# Shaping a minibinder for a YD repeat-containing protein

The target is a YD repeat-containing protein from Pseudomonadota.

Target sequence: MSEMNEAPNVEECRYFLSCSGVRLPLKLLGPLEASELMNRNTYFRATYDAEGRIISCEKLVYGEVELRHDYAYGADGALVRARIAMGEDVSEIDCGADGVPLRS

Starting binder sequence: SRRIVEKYRKKKDKIFAKGKKRIEKAIGELLEFQAAKHRFDYEHDQLIQNLQKDLKKVGASLEAVREFNEEHKKFLKQFQ

Structure prediction before any mutation:
Amino acid sequence: MSEMNEAPNVEECRYFLSCSGVRLPLKLLGPLEASELMNRNTYFRATYDAEGRIISCEKLVYGEVELRHDYAYGADGALVRARIAMGEDVSEIDCGADGVPLRS
Amino acid sequence: SRRIVEKYRKKKDKIFAKGKKRIEKAIGELLEFQAAKHRFDYEHDQLIQNLQKDLKKVGASLEAVREFNEEHKKFLKQFQ
């Protein structure tokens, strides 16, 4: 179904050499142009919302996604949920939602 | 009855507090594990970029690049 108002801008992927730290969301470092990827074995691919906040992050190793994070933010801009997928193992972290059990 | 429930509420609160700490620690360890893998993969990629550059400068074969990358892949499988 095509509607004129449903042709949003394609969310641009940004690419990075590395990340730093052990906090969420990941801090991505070393911006890469898409043309630089074919010579790289390992890099990160990220998407952002309209406010410039990172909403997804994938680490690629030899063309395969090794790690994926998805981030959700509350109305005040604070990170409220992170989904971490590494292979078949998925962890979800609720930020600011005390007492919400982990998925079990 | 009310005293029984309060006794167990206190026990429940302690269990939940310890559980939260243990779970948060495990998440931190996961992030540390991921960071170590990222550092290793980054350093290998930088090594390969430099090797490729130097081999190309002297017109040498890039077979060693393929071999180093296969070793990197094999090493990573140990941590799957």

All structures here are computed rather than measured, so every effect on binding is a prediction.

## The binder's second and third helices

Evaluate lysine in place of the starting binder's Glu32: better binder, worse binder, or equivalent?

Equivalent, by prediction. This change reverses a charge on the second helix, but neither version takes up a reliable position on the target. The starting sequence remains the best design so far.

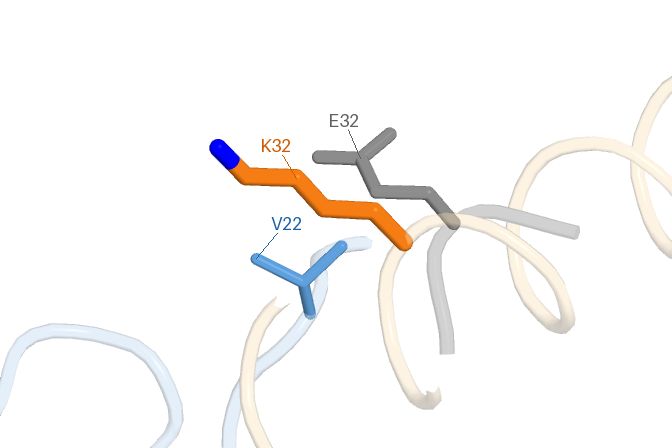
Lysine in place of Glu32 is shown with the target's Val22, with the old side chain gray, the new one orange and the target residue blue. Dashes in these pictures mark polar contacts in a single prediction; a bond that most other predictions lack is treated as absent in the text.

Does leucine in place of the binder's Phe68 confer improved recognition of the target?

No, predicted recognition worsens. The third helix trades an aromatic ring for a smaller hydrophobic group. Neither version docks convincingly, so contacts cannot explain the decline.

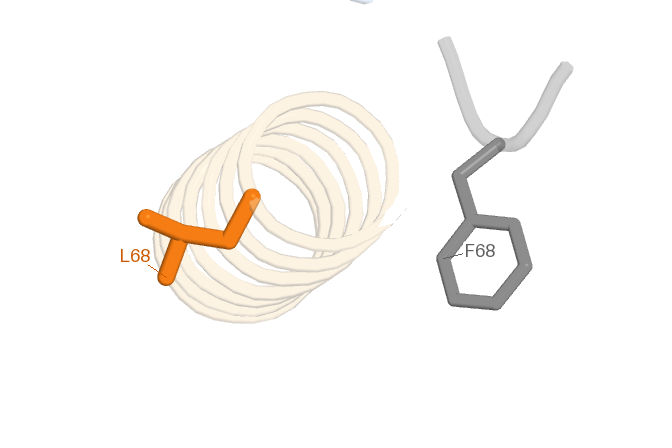
Leucine in place of Phe68 is shown with the old binder overlaid on the new pose.

If the binder carried leucine in place of Asp45, would its binding get stronger?

No, it is predicted to weaken instead. The second helix loses a negative charge that may be useful, although without a dependable complex for either version, no partner can be assigned to it.

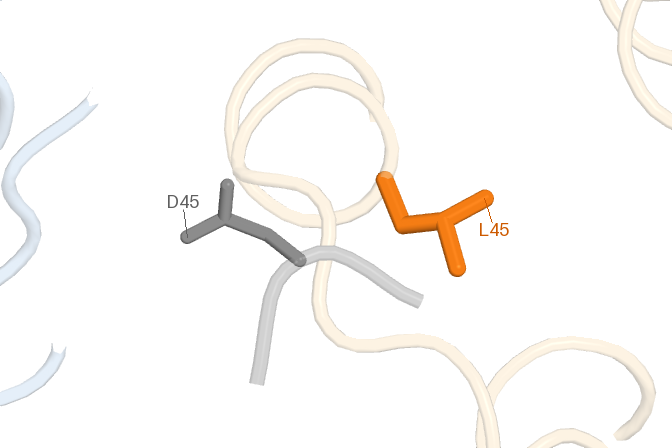
Leucine in place of Asp45 is shown with the old binder overlaid on the new pose.

Evaluate valine in place of the binder's Lys73: better, worse, or equivalent?

Equivalent in predicted binding. The valine, on the third helix, finds no lasting partner on the target, and the change is not kept.

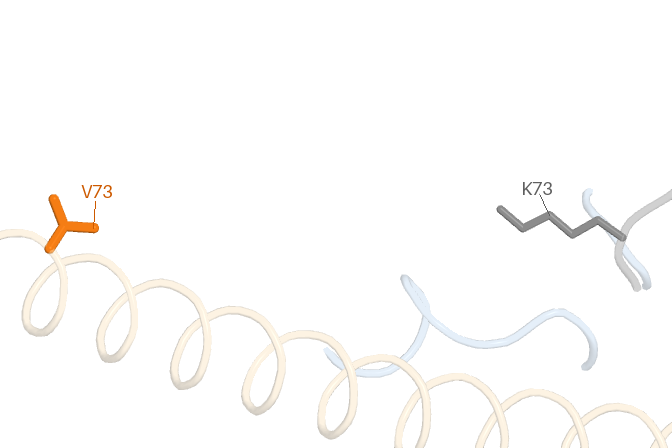
Valine in place of Lys73 is shown with the old binder overlaid on the new pose.

Does glutamate in place of the binder's Leu62 confer improved recognition?

No; computed recognition is about the same. A hydrophobic loop residue becomes acidic, and the binder's placement stays uncertain. The starting sequence is still the best design so far.

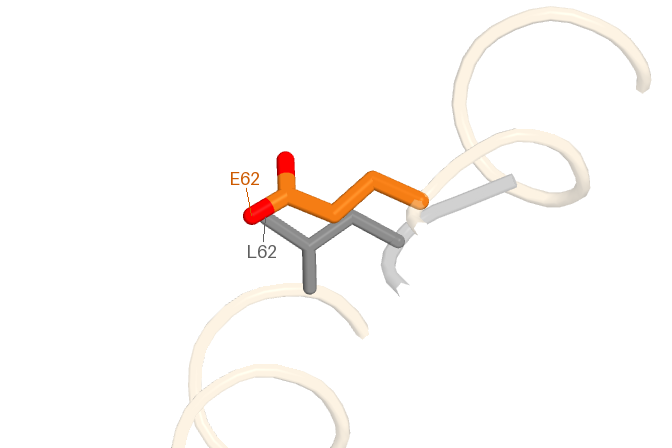
Glutamate in place of Leu62 has no target residue near enough to show.

If the binder carried lysine in place of Glu32 and arginine in place of Gln52, would its binding get stronger?

Yes, it is expected to strengthen, and this candidate becomes the best design so far. The binder now settles into a defined position, with Lys32 grazing the target's Val22 and Arg52, farther along the second helix, grazing the target's Asn39. Lys32 alone makes little difference, so Arg52 appears necessary for the gain, by itself or in combination. Such faint contacts do not explain why.

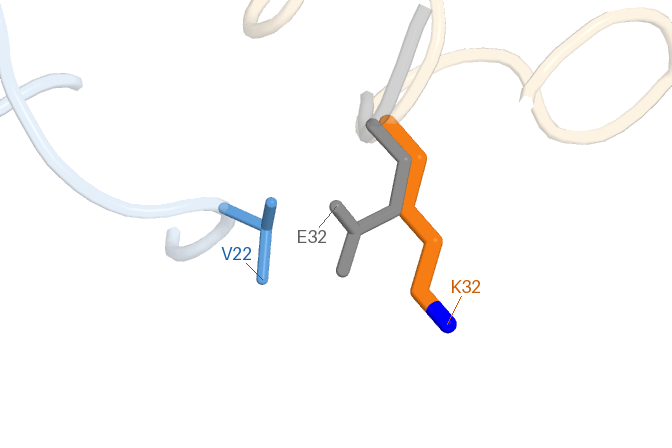
Lysine in place of Glu32 is shown with the target's Val22.

## Around the target's Val22 and Tyr62

Evaluate valine in place of the binder's Leu31 together with arginine in place of Lys32: better, worse, or equivalent?

Much worse than the best design so far, by prediction. Leu31 nestles against the target's Val22, Leu24 and Pro101, while Lys32 only skims Val22. With both replaced, the binder no longer docks reliably. Valine may be too short to reach this hydrophobic patch, but its effect cannot be separated from that of arginine.

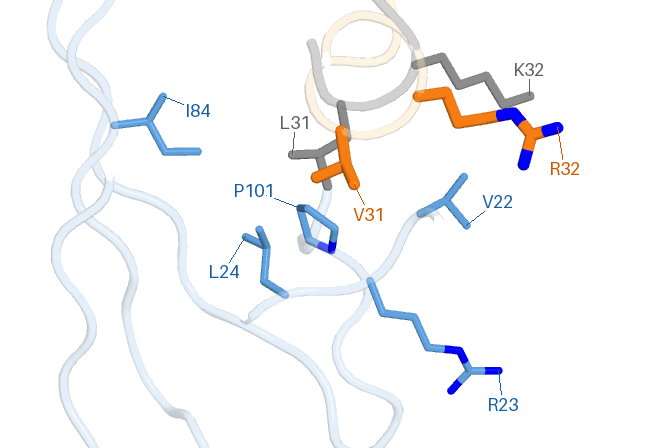
Valine in place of Leu31 and arginine in place of Lys32 are shown with the target's Val22, Arg23, Leu24, Ile84 and Pro101.

Does phenylalanine in place of the binder's Asn69 confer improved recognition?

No, modelled recognition worsens. From the third helix, Asn69 hydrogen-bonds to the target's Asn41 and Tyr62 and rests against that tyrosine. Phenylalanine cannot form those bonds and keeps no regular contact, which probably accounts for the decline. Contacts shift on the second helix too, where Gln34 loses its hydrogen bond to the target's His69.

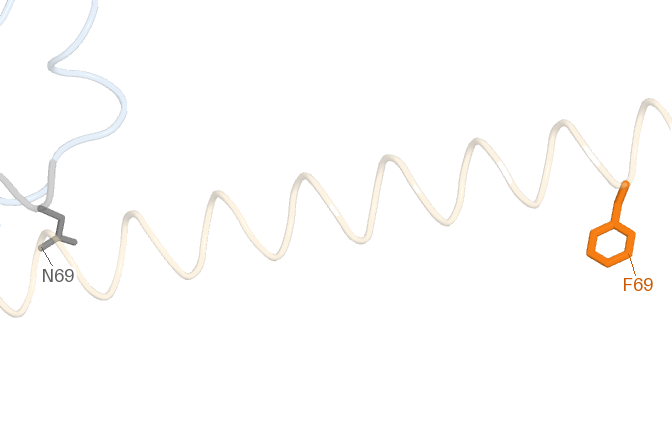
Phenylalanine in place of Asn69 is shown with the old binder overlaid on the new pose.

If the binder carried tryptophan in place of Lys73, would its binding get stronger?

No, it is predicted to weaken sharply. Lys73 lies against the target's Tyr62, whereas the tryptophan candidate has no clear placement. Since the smaller valine is tolerated in the starting design, the bulky, rigid ring is a likelier cause than the lost charge, though the two backgrounds differ.

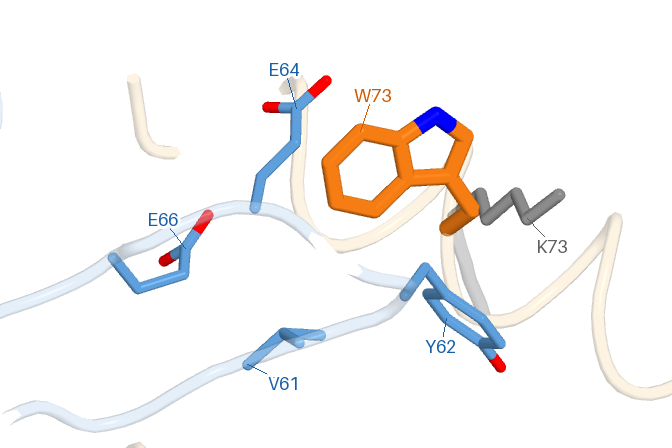
Tryptophan in place of Lys73 is shown with the target's Val61, Tyr62, Glu64 and Glu66.

## Across the target's strands and neighboring loops

Evaluate tyrosine in place of the binder's Gln34 together with histidine in place of Asp41: better, worse, or equivalent?

Much worse, by prediction. On the second helix, Gln34 touches the target's Leu67 and Met86 and hydrogen-bonds to its His69. Asp41 sits against the target's Thr42 and forms a salt bridge with its Lys59. After both changes, docking becomes uncertain. Losing the salt bridge or crowding the strands with tyrosine could each be responsible.

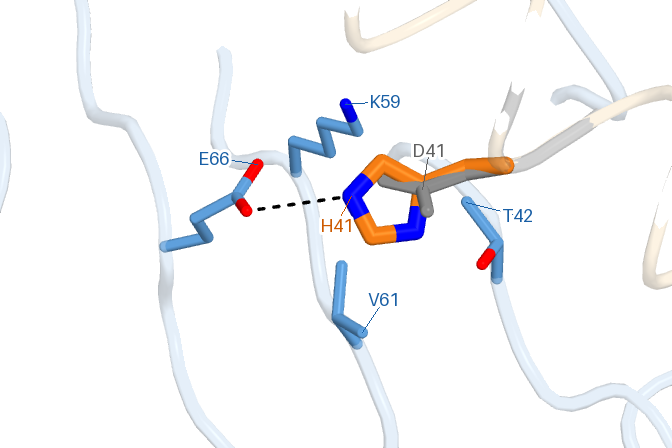
Histidine in place of Asp41 is shown with the target's Thr42, Lys59, Val61 and Glu66.

Does asparagine in place of the binder's His72 confer improved recognition?

No, predicted recognition worsens. His72, on the third helix, both leans on the target's Tyr62 and hydrogen-bonds to it. Asparagine maintains neither interaction, suggesting that polarity alone is insufficient and that histidine's ring or reach matters. The binder's Gln49 also loses contact with the target's Arg40.

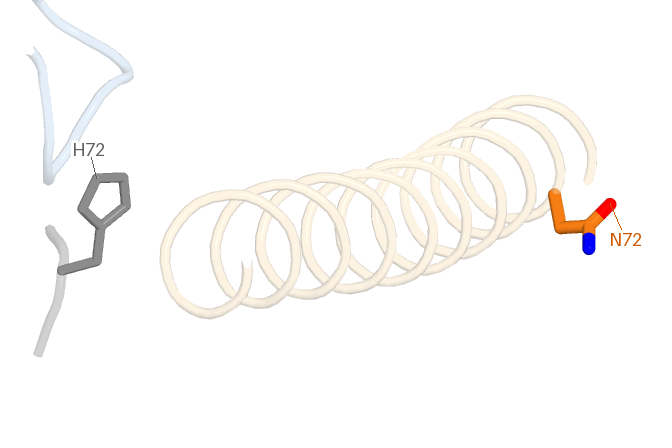
Asparagine in place of His72 is shown with the old binder overlaid on the new pose.

If the binder carried leucine in place of Phe33 and arginine in place of Ile48, would its binding get stronger?

No, it is expected to weaken. Both positions lie on the second helix. Leucine gives up the contact that Phe33 makes with the target's Met86. Arginine hydrogen-bonds to the backbone of the target's Asn39, whereas Ile48 merely brushes the target's Asn41. The new bond apparently fails to offset losses here and elsewhere, but neither change is tested alone.

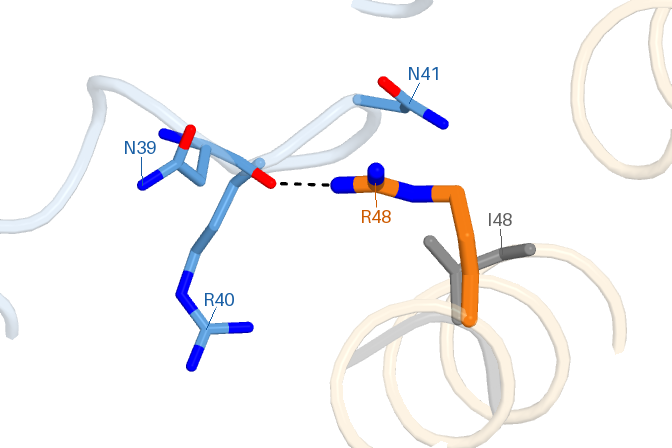
Arginine in place of Ile48 is shown with the target's Asn39, Arg40 and Asn41.

Evaluate leucine in place of the binder's Gln34: better, worse, or equivalent?

Better in predicted binding, so Leu34 joins Lys32 and Arg52 in the best design so far. Leucine keeps contact with the target's Leu67, exchanges Met86 for Ile84, and gives up the hydrogen bond to His69. A compact nonpolar side chain plausibly suits these hydrophobic strand residues better than an amide does.

Neighboring contacts also adjust. The binder's His38 gains a hydrogen bond to the target's Lys59, while the target's Glu66 loses a salt bridge with the binder's Lys37 and ends up near the binder's similarly charged Asp41.

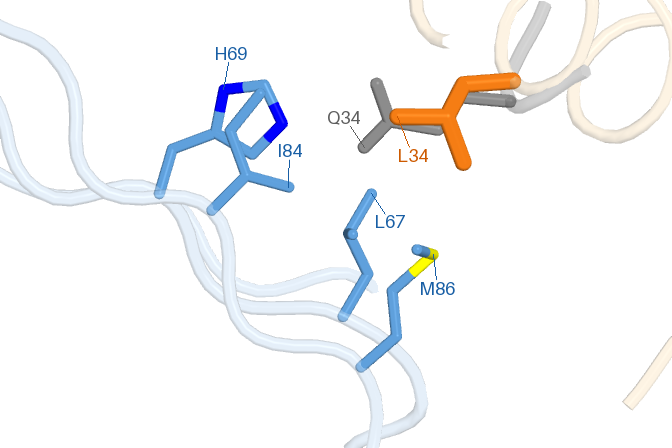
Leucine in place of Gln34 is shown with the target's Leu67, His69, Ile84 and Met86.

## The interface margins and the target's Val22 loop

Does glutamate in place of the binder's Lys74 confer improved recognition?

Yes, predicted recognition improves greatly, and Glu74 is carried into the best design so far. Neither side chain at this third-helix position consistently touches the target, so contacts do not explain the gain. An acidic residue might ease repulsion among the binder's many lysines and steady its fold, but that is conjecture.

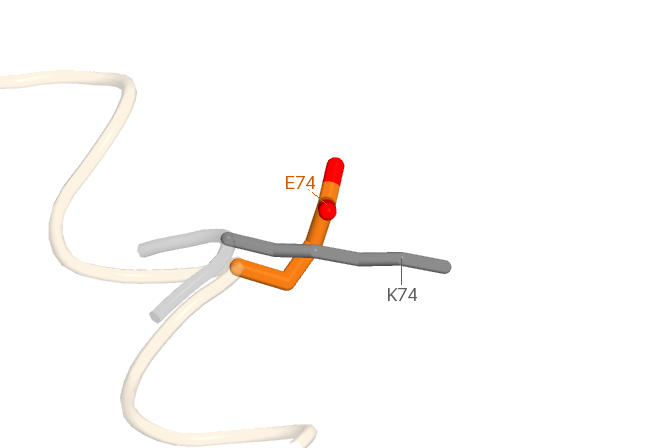
Glutamate in place of Lys74 has no target residue near enough to show.

If the binder carried phenylalanine in place of His44, would its binding get stronger?

No, modelled binding becomes much weaker. His44, on the second helix, makes only glancing contact with the target's Asn41 and Tyr62, yet replacing it leaves the binder without a reliable placement. A larger, nonpolar ring may fit poorly beside these hydrogen-bonding residues, although the contacts hardly account for so large an effect.

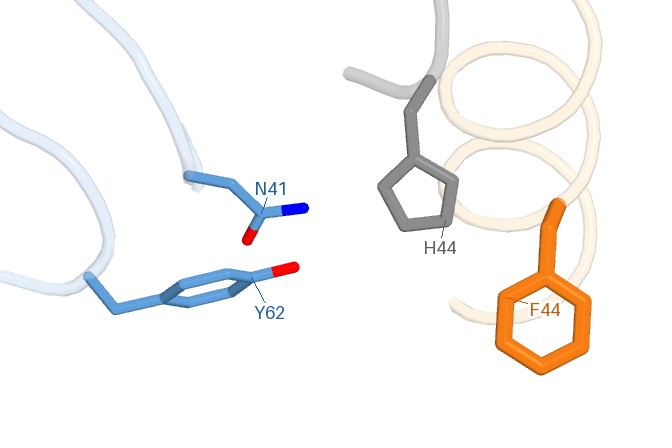
Phenylalanine in place of His44 is overlaid on the earlier design's pose, with the target's Asn41 and Tyr62.

Evaluate isoleucine in place of the binder's Ala35: better, worse, or equivalent?

Much worse, by prediction. Ala35 sits lightly beside the target's Gly21 and Val22, while isoleucine presses against Gly21. The branched side chain probably demands more room than this loop leaves for the second helix, so closer contact need not mean a better fit.

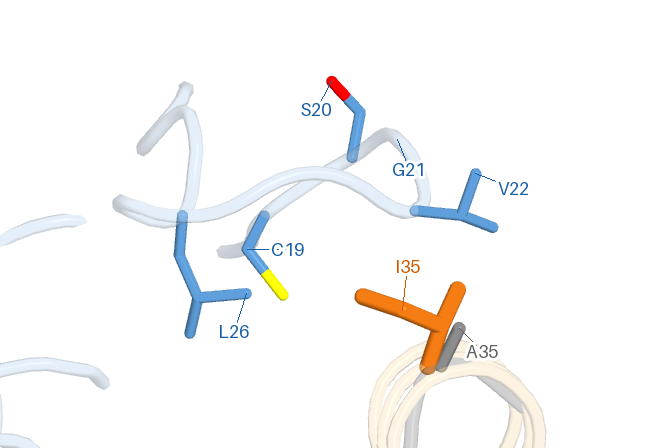
Isoleucine in place of Ala35 is shown with the target's Cys19, Ser20, Gly21, Val22 and Leu26.

Does tyrosine in place of the binder's Leu31 confer improved recognition?

No, computed recognition worsens greatly. Leu31 fits against the target's Val22 and Leu24, but tyrosine retains only Val22. The binder's Leu34 also parts from the target's Leu67, and the binder's Asn69 loses its hydrogen bond to the target's Asn41. Together with the earlier valine candidate, which carries a second change, this suggests a patch suited to leucine's size and shape.

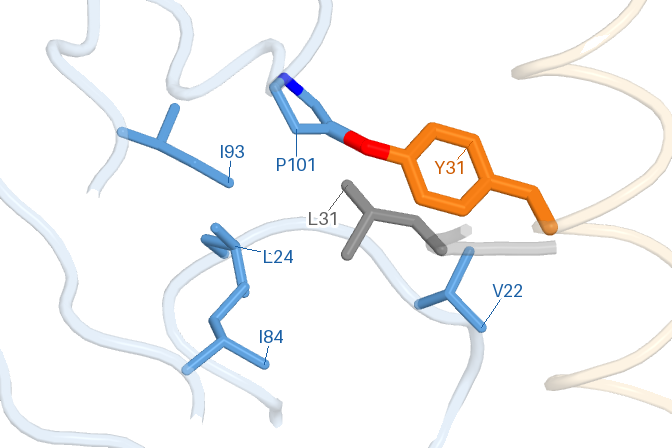
Tyrosine in place of Leu31 is shown with the target's Val22, Leu24, Ile84, Ile93 and Pro101.

## The whole interface

The best design overall carries lysine in place of Glu32, leucine in place of Gln34, arginine in place of Gln52 and glutamate in place of Lys74. It is predicted to bind far better than the starting design, through a confidently modelled interface.

Final binder sequence: SRRIVEKYRKKKDKIFAKGKKRIEKAIGELLKFLAAKHRFDYEHDQLIQNLRKDLKKVGASLEAVREFNEEHKEFLKQFQ

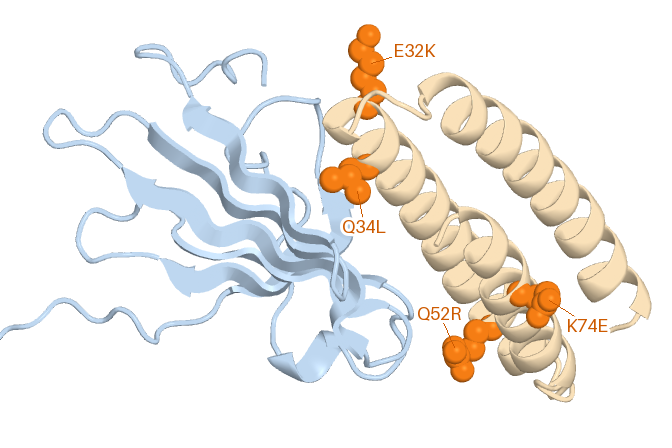
The final complex shows the target in pale blue and the binder in pale orange, with side chains that differ from the start as orange spheres.

The predictions favor a second helix that runs from hydrophobic contacts to polar ones. Leucines at binder positions 31 and 34 cover the target's Val22, Leu24 and Leu67. The binder's His38 lays its ring against the target's Cys19 and Phe44 and hydrogen-bonds to its Lys59, while the binder's aromatic Tyr42 meets the target's Leu17 and Ser18. Aspartates at binder positions 41 and 45 form salt bridges with the target's Lys59 and Arg40, respectively. Glutamines at 46 and 49 add hydrogen bonds to the target's Arg40 and the backbone of its Asn39.

On the third helix, the predictions favor Asn69 and His72 as hydrogen-bonding partners for the target's Tyr62, with the flexible Lys73 alongside. They also favor the binder's Glu74 and its pairing of Lys32 with Arg52, despite little or no direct contact.

The changes to avoid, by the same predictions, are extra bulk at binder positions 31, 35 and 73, nonpolar replacements for His44, Asp45 or Asn69, and smaller side chains in place of Phe68 or His72.